# A minibinder at the arginine site of a prolyl isomerase

An arginine is the most distinctive residue of this site, a positive charge on a β-strand that it shares with a phenylalanine, with more aromatic side chains and several loops nearby. The target is a peptidyl-prolyl cis-trans isomerase, and the binder is a helical miniprotein of 66 residues. Every structure here is computed, as is every verdict on whether binding rises, falls or holds; nothing is measured.

Target sequence: MNKLFNCTLLVLLSSSILAQEIEKYLIETEIGEIELVVYPEQAPITVENFRVYVEKELYTNSSFFRVCTPENEADREIRIEVIQGGNVPDSLLLAPIPIETSQKTGIKHVDGTISMARLGPNSAQSSFFICINAQPELDHNGKRNPDGYGFAAFGKVTKGMELVKEIQSEEEVDQYLVNPVKIQSIKRMH

Starting binder: MEDQILQRLLDKAIREGMKNDFTEEEVEERFYELIEEYNEEHGTDLEIDSEEAEERLARAFARGMI

Structure prediction before any mutation:
């Protein structure tokens, strides 16, 4: 086969190997923007849930409202650094989703990972968090939650980690921001 | 002020429940105990009715913890 066929075949193979299907999103906050990608092939249930909240504009006027810092986590045995947001009014919540563990998806909690908050393993609905630095105790078999299932990581921040750290540094009482940072919108980027 | 204190006590009850495998009802009962303990320690008169307590608990469950 000539160079055109080999280039086409290599591009298709490269696209299949390198082009993980991703979806891009923009979180617009009152103090700046955060860009992220999510991984629909690895975490299809979690990504679909997030996508539906975005498509229905349910995150409009939600907030980043809780932060975990080295200081306010100092009394915990297993400590984390995150910001938490996406508090949707109870009347607008969608059904909870089954957990997609990091063992199943291969998505680990590293710097900038976006993941779902939850109580029980299959209880996540709207609220998500963003990791600052690696957070391995949030992975499957991690010790942050004693049930050992970890949290459902589903994407990563690609731009705006400086804003994430700014939000983490805001004034808080017992991890709750005195002035929650409004999420004006979350939109899919094309 | 009182809302922030109630939220802090609720978070404590939830964390204890996660550690000890409490039911939702047991978490609610622990929340009331923590309010009473707070009032005795600080000389306060914090009160919450069961409807408000259950609303706060349901909201906390929906938001999740990390």
């Amino acid at each position: 086969m000539n160079k055109l066929f080999n280039c086409t075949l290599l591009v298709l193979l490269s696209s299949s190997i390198l082009a993980q299907e991703i979806e891009k999103y923009l979180i617009e906050t009152e103090i700046g923007e955060i860009e992220l990608v999510v991984y629909p092939e690895q975490a299809p249930i979690t990504v679909e849930n997030f996508r539906v909240y975005v498509e229905k504009e349910l995150y409009t006027n939600s907030s980043f409202f809780r932060v975990c810092t080295p200081e306010n986590e100092a009394d915990r045995e297993i400590r984390i650094e995150v910001i938490q947001g996406g508090n949707v009014p109870d009347s607008l919540l969608l059904a909870p989703i089954p957990i997609e563990t990091s063992q199943k998806t291969g998505i680990k909690h590293v710097d900038g990972t976006i993941s779902m908050a939850r109580l029980g393993p299959n209880s996540a609905q709207s609220s998500f968090f963003i990791c600052i630095n690696a957070q391995p105790e949030l992975d499957h078999n991690g010790k942050r939650n004693p049930d050992g299932y970890g949290f459902a990581a589903f994407g990563k921040v690609t731009k705006g980690m400086e804003l994430v750290k700014e939000i983490q540094s805001e004034e808080e009482v017992d991890q709750y921001l005195v002035n929650p940072v409004k999420i004006q919108s979350i939109k899919r980027m094309h | 002020m009182e809302d922030q204190i109630l939220q802090r006590l609720l978070d404590k009850a939830i964390r204890e429940g996660m550690k000890n495998d409490f039911t939702e009802e047991e978490v609610e009962e622990r929340f009331y105990e923590l309010i009473e303990e707070y009032n005795e320690e600080h000389g306060t008169d914090l009160e919450i009715d069961s409807e408000e307590a259950e609303e706060r608990l349901a909201r906390a469950f929906a938001r999740g913890m990390i």

Each round mutates the reference, meaning the best design so far. The starting binder is the first reference, and the modelling cannot place it reliably on the target.

## The outer helices and the tail

Round 1. When D11M and F61E are introduced, the predicted complex with the target is no tighter or weaker. Met11, in the binder's helix 1, lies against the target's Tyr176, and Glu61, in helix 3, against the target's Leu119. The starting design offers no dependable contacts for comparison, and neither mutation is kept.

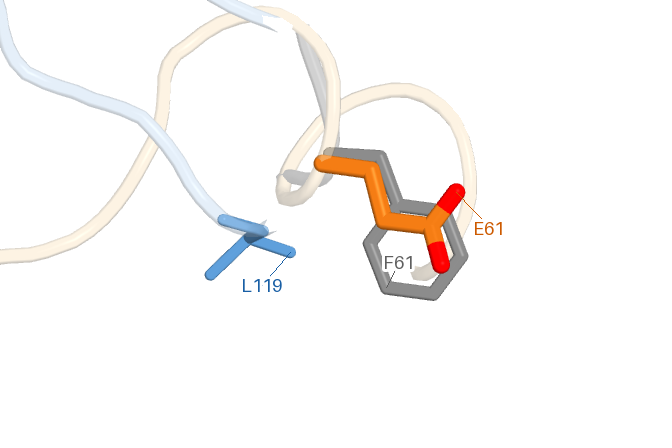
F61E beside the target's Leu119, with the old side chain gray, the new one orange and target residues blue. Each close-up shows one of several predicted models, with close polar atoms joined by dashes; the description keeps to bonds found in a majority of the models.

Round 2. The Q4L, E24D, I66V mutant is expected to bind the target more avidly than the reference, and it takes over that role. Leu4 in helix 1 meets the target's Val173, while Asp24 in helix 2 makes no lasting contact. Val66, the binder's last residue, nestles among the target's Ile80, Phe129, Leu138 and Phe151, and its backbone hydrogen-bonds to the target's Arg66 and Arg144. Both Leu4 and Val66 pair a hydrophobic side chain with a hydrophobic surface, which plausibly helps, but their shares cannot be separated.

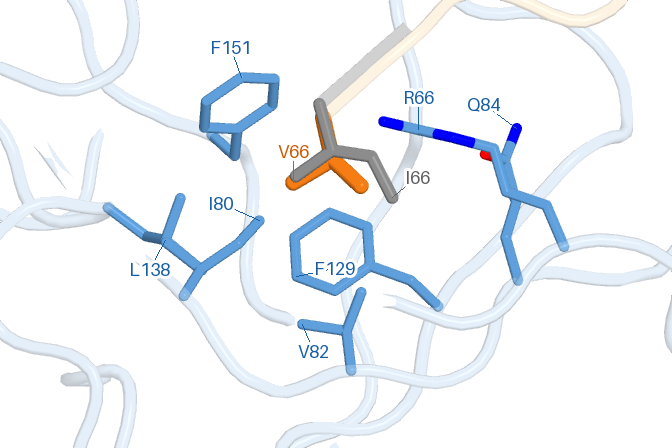
I66V among the target's Arg66, Ile80, Phe129, Leu138 and Phe151.

Round 3. For the I14F, A58M, M65Q variant, predicted binding is weaker than that of the reference. Before, the binder's Ile14 and Met65 both leaned on the target's Leu119, Met65 also made a backbone-to-backbone hydrogen bond with the target's Arg118, and the binder's Ala58 only grazed the target's Asp90. The variant has no reliable placement. A bulky ring and a polar amide may disturb the hydrophobic cover over Leu119, though the larger residue at 58 could also be responsible. All three are dropped.

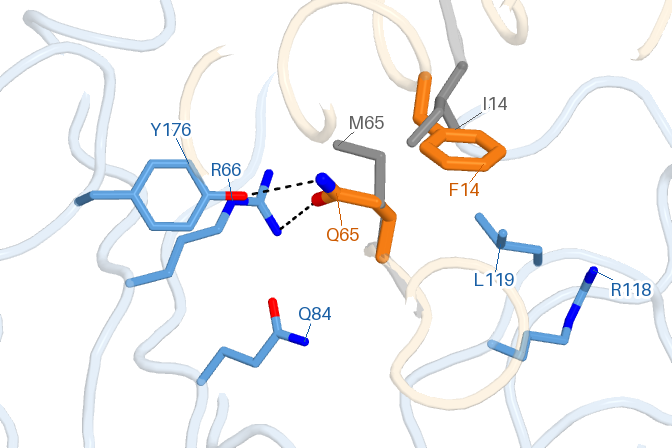
M65Q and I14F near the target's Arg118 and Leu119.

Round 4. After D11K, R15K and A60S, the binder is predicted to bind more loosely. In the reference, Asp11 touches and hydrogen-bonds to the target's Tyr176, Arg15 lies against the target's Arg76 despite their like charges, and Ala60 brushes the target's Leu119. The variant cannot be positioned with confidence. One reading is that it keeps the positive charge at 15 and adds another at 11, facing a surface already rich in arginine. The reference stands.

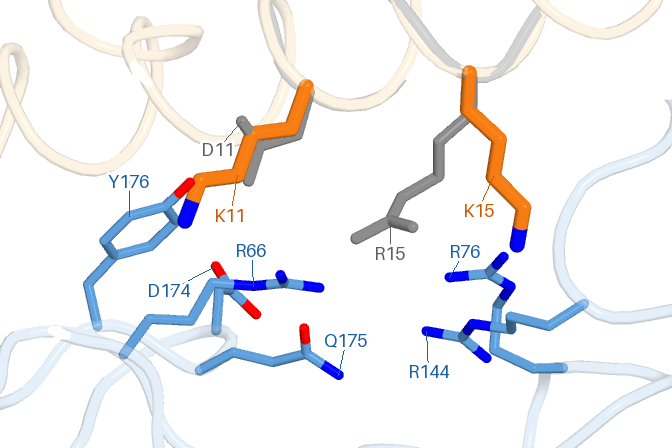
D11K and R15K, laid onto the earlier design's pose, with the target's Arg66, Arg76 and Tyr176.

Round 5. The predicted grip of the D11L, V66M variant neither tightens nor loosens. Leu11 still touches the target's Tyr176 but cannot hydrogen-bond to it. Met66 keeps the target's Phe129, Phe151 and Arg144, gains Val82, and gives up Ile80, Leu138 and the hydrogen bond to the target's Arg66.

The whole pose shifts. The binder's Leu4 moves from the target's Val173 to Phe65, and its Arg8 gains contact with Val173 and Tyr176. Its Gln7 loses a hydrogen bond to Tyr176, and its Ile14 leaves Leu119. Gains and losses appear to balance, and neither mutation is carried forward.

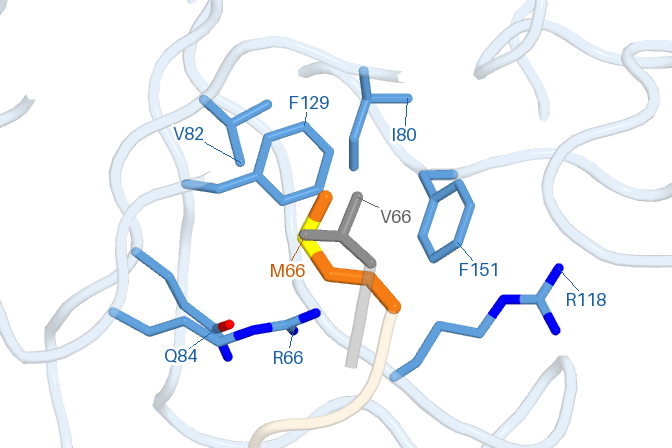
V66M with the target's Arg66, Val82, Phe129 and Phe151.

## Along the target's loops

Round 6. When R15W and M65L are introduced, the modelled complex is tighter. Arg15 sat uncomfortably close to the target's Arg76, whereas Trp15 rests against the target's Arg144. Removing a repulsive charge and offering an aromatic face, a good partner for arginine, is a plausible benefit. Leu65 retains the backbone hydrogen bond to the target's Arg118 while its side-chain contact moves from Leu119 to the target's Arg66. The binder's Gln7 loses its hydrogen bond to Tyr176. Either mutation could account for the gain, and both enter the reference.

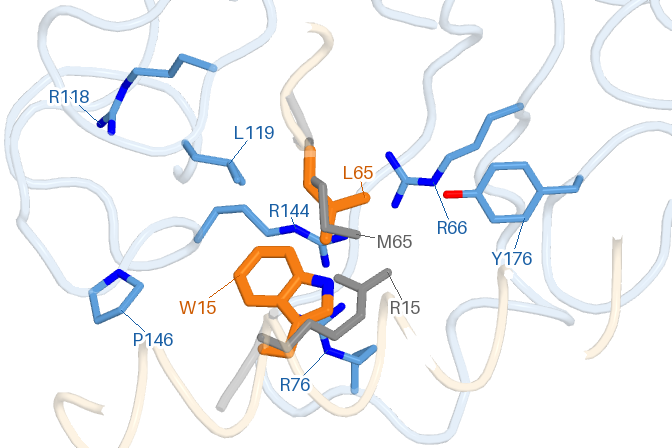
M65L and R15W with the target's Arg66, Arg76, Arg118 and Arg144.

Round 7. The D11W, R63V mutant is expected to bind less avidly than the reference. Trp11 keeps contact with the target's Tyr176 but lacks the hydrogen bond of Asp11, and Val63 touches the target's Phe65 as Arg63 did. The binder's Leu4 leaves Val173 and its Gln7 leaves Tyr176, while its Arg8 picks up both and its Arg59 reaches the target's Asp90. Leucine also gave up that hydrogen bond in round 5 without a net cost, so the bulk of tryptophan or the change at 63 may matter more. The pair is discarded.

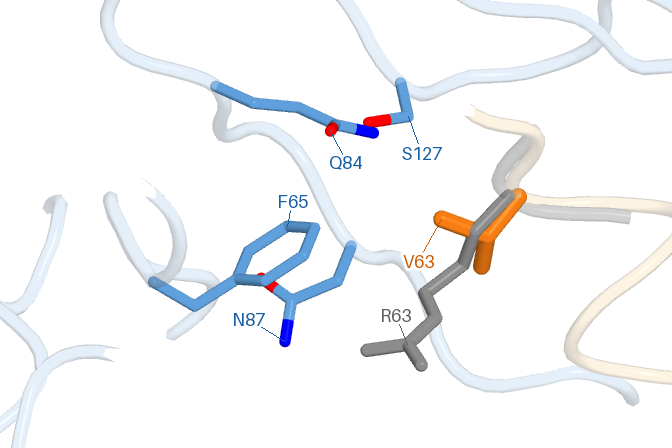
R63V beside the target's Phe65, Gln84 and Asn87.

Round 8. Predicted binding of the K19E variant is stronger than that of the reference. Lys19, in helix 1, had no persistent contact, and Glu19 only skims the target's Pro146, although the binder's neighbouring Met18 now settles against that proline. The mutation stands alone, so the credit is its own. With so little direct contact, a reasonable inference is that a negative charge suits the nearby arginine-bearing loops better than a positive one. Glu19 is retained.

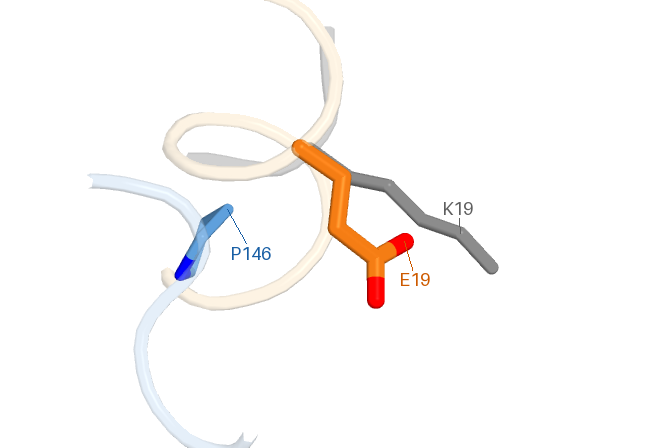
K19E next to the target's Pro146.

Round 9. After L34I and F61Y, the binder is predicted to bind more tightly. Position 34, in helix 2, stays clear of the target with either side chain. Tyr61 lies against the target's Leu119 just as Phe61 did, now with a hydroxyl on the ring. The contacts do not explain the improvement. Both mutations go into the reference.

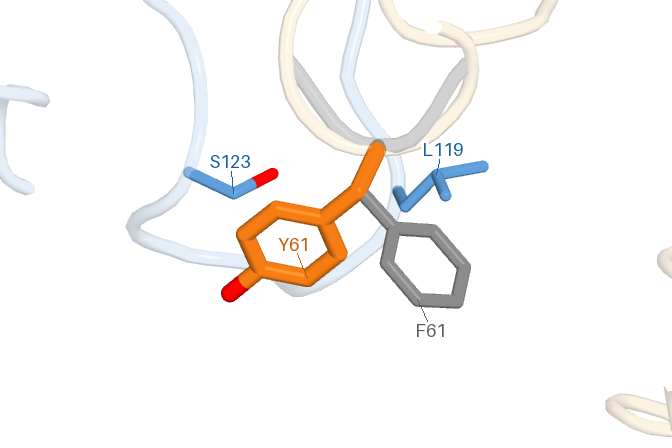
F61Y with the target's Leu119 and Ser123.

## The start of helix 1

Round 10. The computed grip of the D3K, Q7P variant tightens. Neither Asp3 nor Lys3 holds a target contact, and Pro7 takes the place of Gln7 against the target's Tyr176. The binder's Asp11 gains a salt bridge with the target's Arg66, while Met1, Leu4 and Met18 lose contact with the target's Val173, Tyr176 and Pro146, respectively. Proline often disrupts helices, but it is easier to accommodate near their start and stacks well on aromatic rings. It may help reseat helix 1, though its effect is not isolated from that of Lys3. This variant becomes the reference.

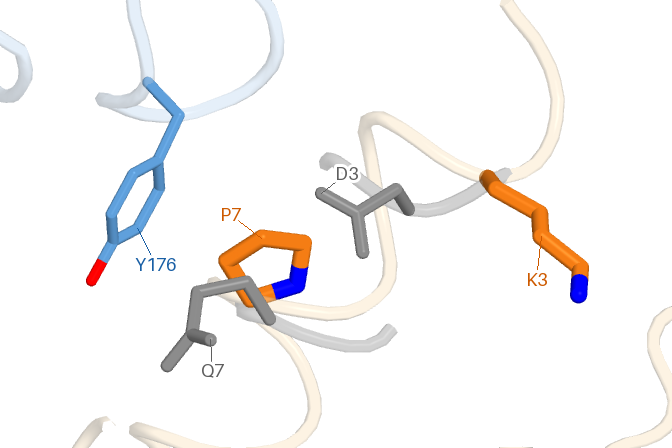
Q7P and D3K, with the target's Tyr176.

Round 11. When L4E is introduced, the predicted complex is far weaker. Leu4 sat firmly against the target's Val173, which Glu4 hardly reaches. Salt bridges also disappear, from the binder's Arg8 to the target's Asp174 and from its Asp11 to the target's Arg66. A carboxylate is a poor partner for valine, and the wider losses suggest that this hydrophobic contact holds helix 1 in position for its charged pairs. Leu4 stays.

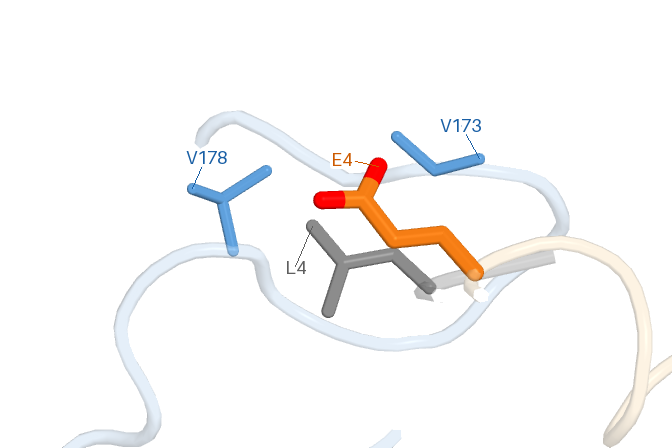
L4E near the target's Val173 and Val178.

## The terminal pocket and its surroundings

Round 12. The I5K, K12Y, V66W mutant is expected to bind far less avidly than the reference. In the reference, Ile5 touches the target's Val173, Lys12 forms a salt bridge with the target's Asp75, and Val66 occupies the hydrophobic pocket. No dependable pose emerges for the variant. It puts a charge at a hydrophobic contact, removes an ion pair and brings a large indole to a space that held valine. Any of these could be the cause, and none is kept.

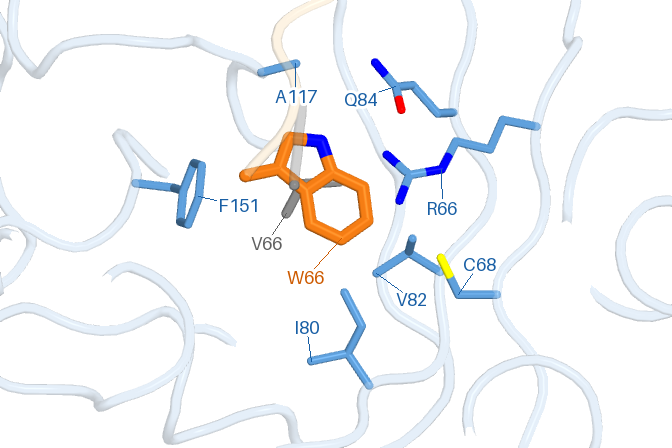
V66W with the target's Arg66, Ile80, Val82 and Phe151.

Round 13. For the P7Y, R8Q, V66Y variant, computed binding is far weaker than that of the reference. Pro7 had rested on the target's Tyr176. Arg8, although close to the like charge of the target's Arg66, had formed salt bridges with Asp75 and Asp174 and lain along Asp174, Gln175 and Tyr176. The variant's placement is uncertain. Glutamine cannot replace those ion pairs, and tyrosine may be too large at 7 or in the pocket that held Val66. The causes remain entangled, and the reference is unchanged.

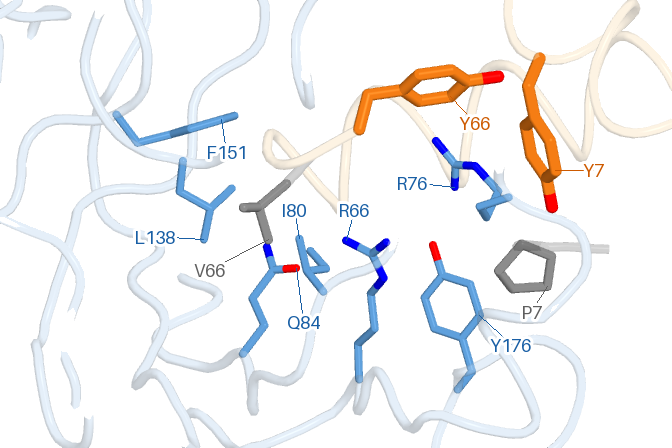
V66Y and P7Y with the target's Ile80, Leu138, Phe151 and Tyr176.

Round 14. After V66E, the binder is predicted to bind far more loosely. Val66 combined backbone hydrogen bonds to the target's Arg66 and Arg144 with side-chain burial among Ile80, Phe129, Leu138 and Phe151. With glutamate as the only change, the binder no longer finds a trustworthy pose. The arginines might seem to invite an acid, but they engage the backbone, and the side chain would presumably have to bury its charge among hydrophobic residues. Val66 stays.

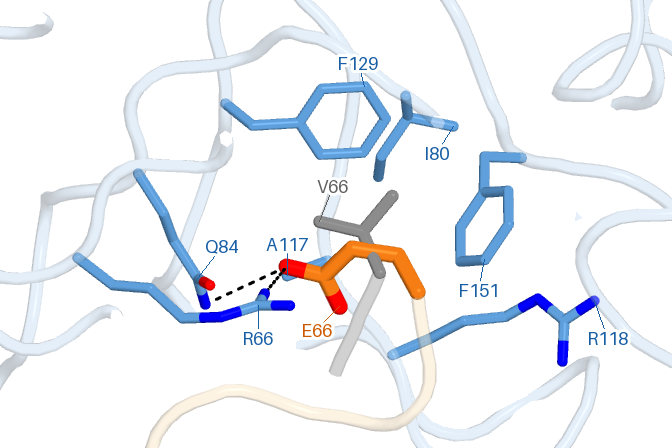
V66E with the target's Arg66, Ile80, Phe129 and Phe151.

Round 15. The predicted grip of the Y61F, R63N variant is about that of the reference. Phe61 keeps the contact with the target's Leu119. Asn63 still touches the target's Phe65, loses the contact Arg63 had with Asn87, and hydrogen-bonds through its backbone to Gln84. The binder's Arg59 gains a salt bridge with the target's Asp90 and a hydrogen bond to the backbone of Val88. These may offset the losses, and the Tyr61 hydroxyl seems dispensable in this setting. Neither mutation is adopted.

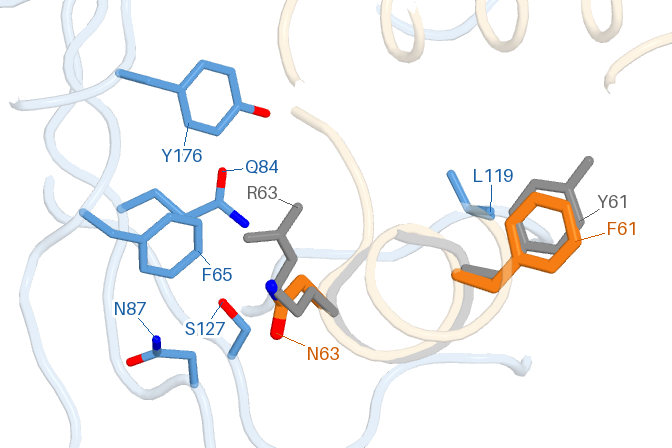
R63N and Y61F with the target's Phe65, Gln84, Asn87 and Leu119.

## What the target wants

The best design is the round 10 variant, which carries D3K, Q4L, Q7P, R15W, K19E, E24D, L34I, F61Y, M65L and I66V. It is predicted to bind far better than the starting binder, with a confidently modelled interface.

Final binder: MEKLILPRLLDKAIWEGMENDFTDEEVEERFYEIIEEYNEEHGTDLEIDSEEAEERLARAYARGLV

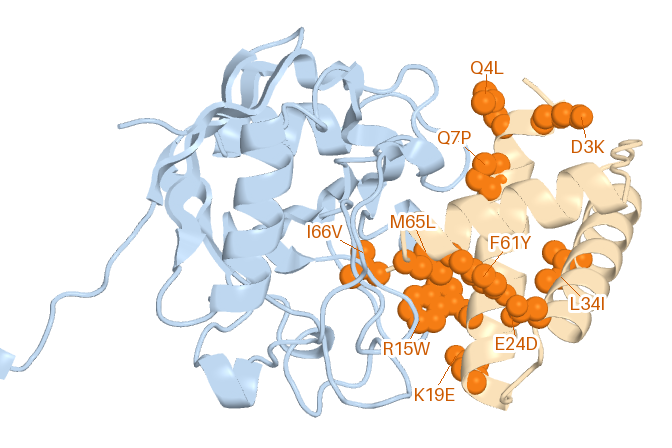
The whole final complex, with the target pale blue, the binder pale orange and side chains that differ from the start as orange spheres.

The predictions favor a tail that ends in a modest hydrophobic side chain. The binder's Val66 fits the pocket of Ile80, Phe129, Leu138 and Phe151, and methionine appears tolerable with a shifted pose. The backbone of binder residues 64 to 66 hydrogen-bonds to the target's Gln84, Arg118, Arg66 and Arg144.

Along helix 1, they favor hydrophobic residues at 4 and 5 against the target's Val173, with Pro7 on Tyr176. Charges are matched: the binder's Arg8 and Lys12 face the target's Asp174 and Asp75, and its Asp11 faces the target's Arg66. Toward the target's Arg76, Arg144 and Pro146, the preferred design has an aromatic residue at 15 and an acid at 19. The binder's Ile14, Met18 and an aromatic ring at 61 cover the target's Leu119, while Arg63, or possibly asparagine, meets the target's Phe65.

The clearest things to avoid, by these predictions, are glutamate at binder position 4 or 66 and lysine at 19. Large aromatics at 66, lysine or tryptophan at 11, and loss of the positive charges at 8 and 12 also look unfavorable, though these appear only alongside other mutations.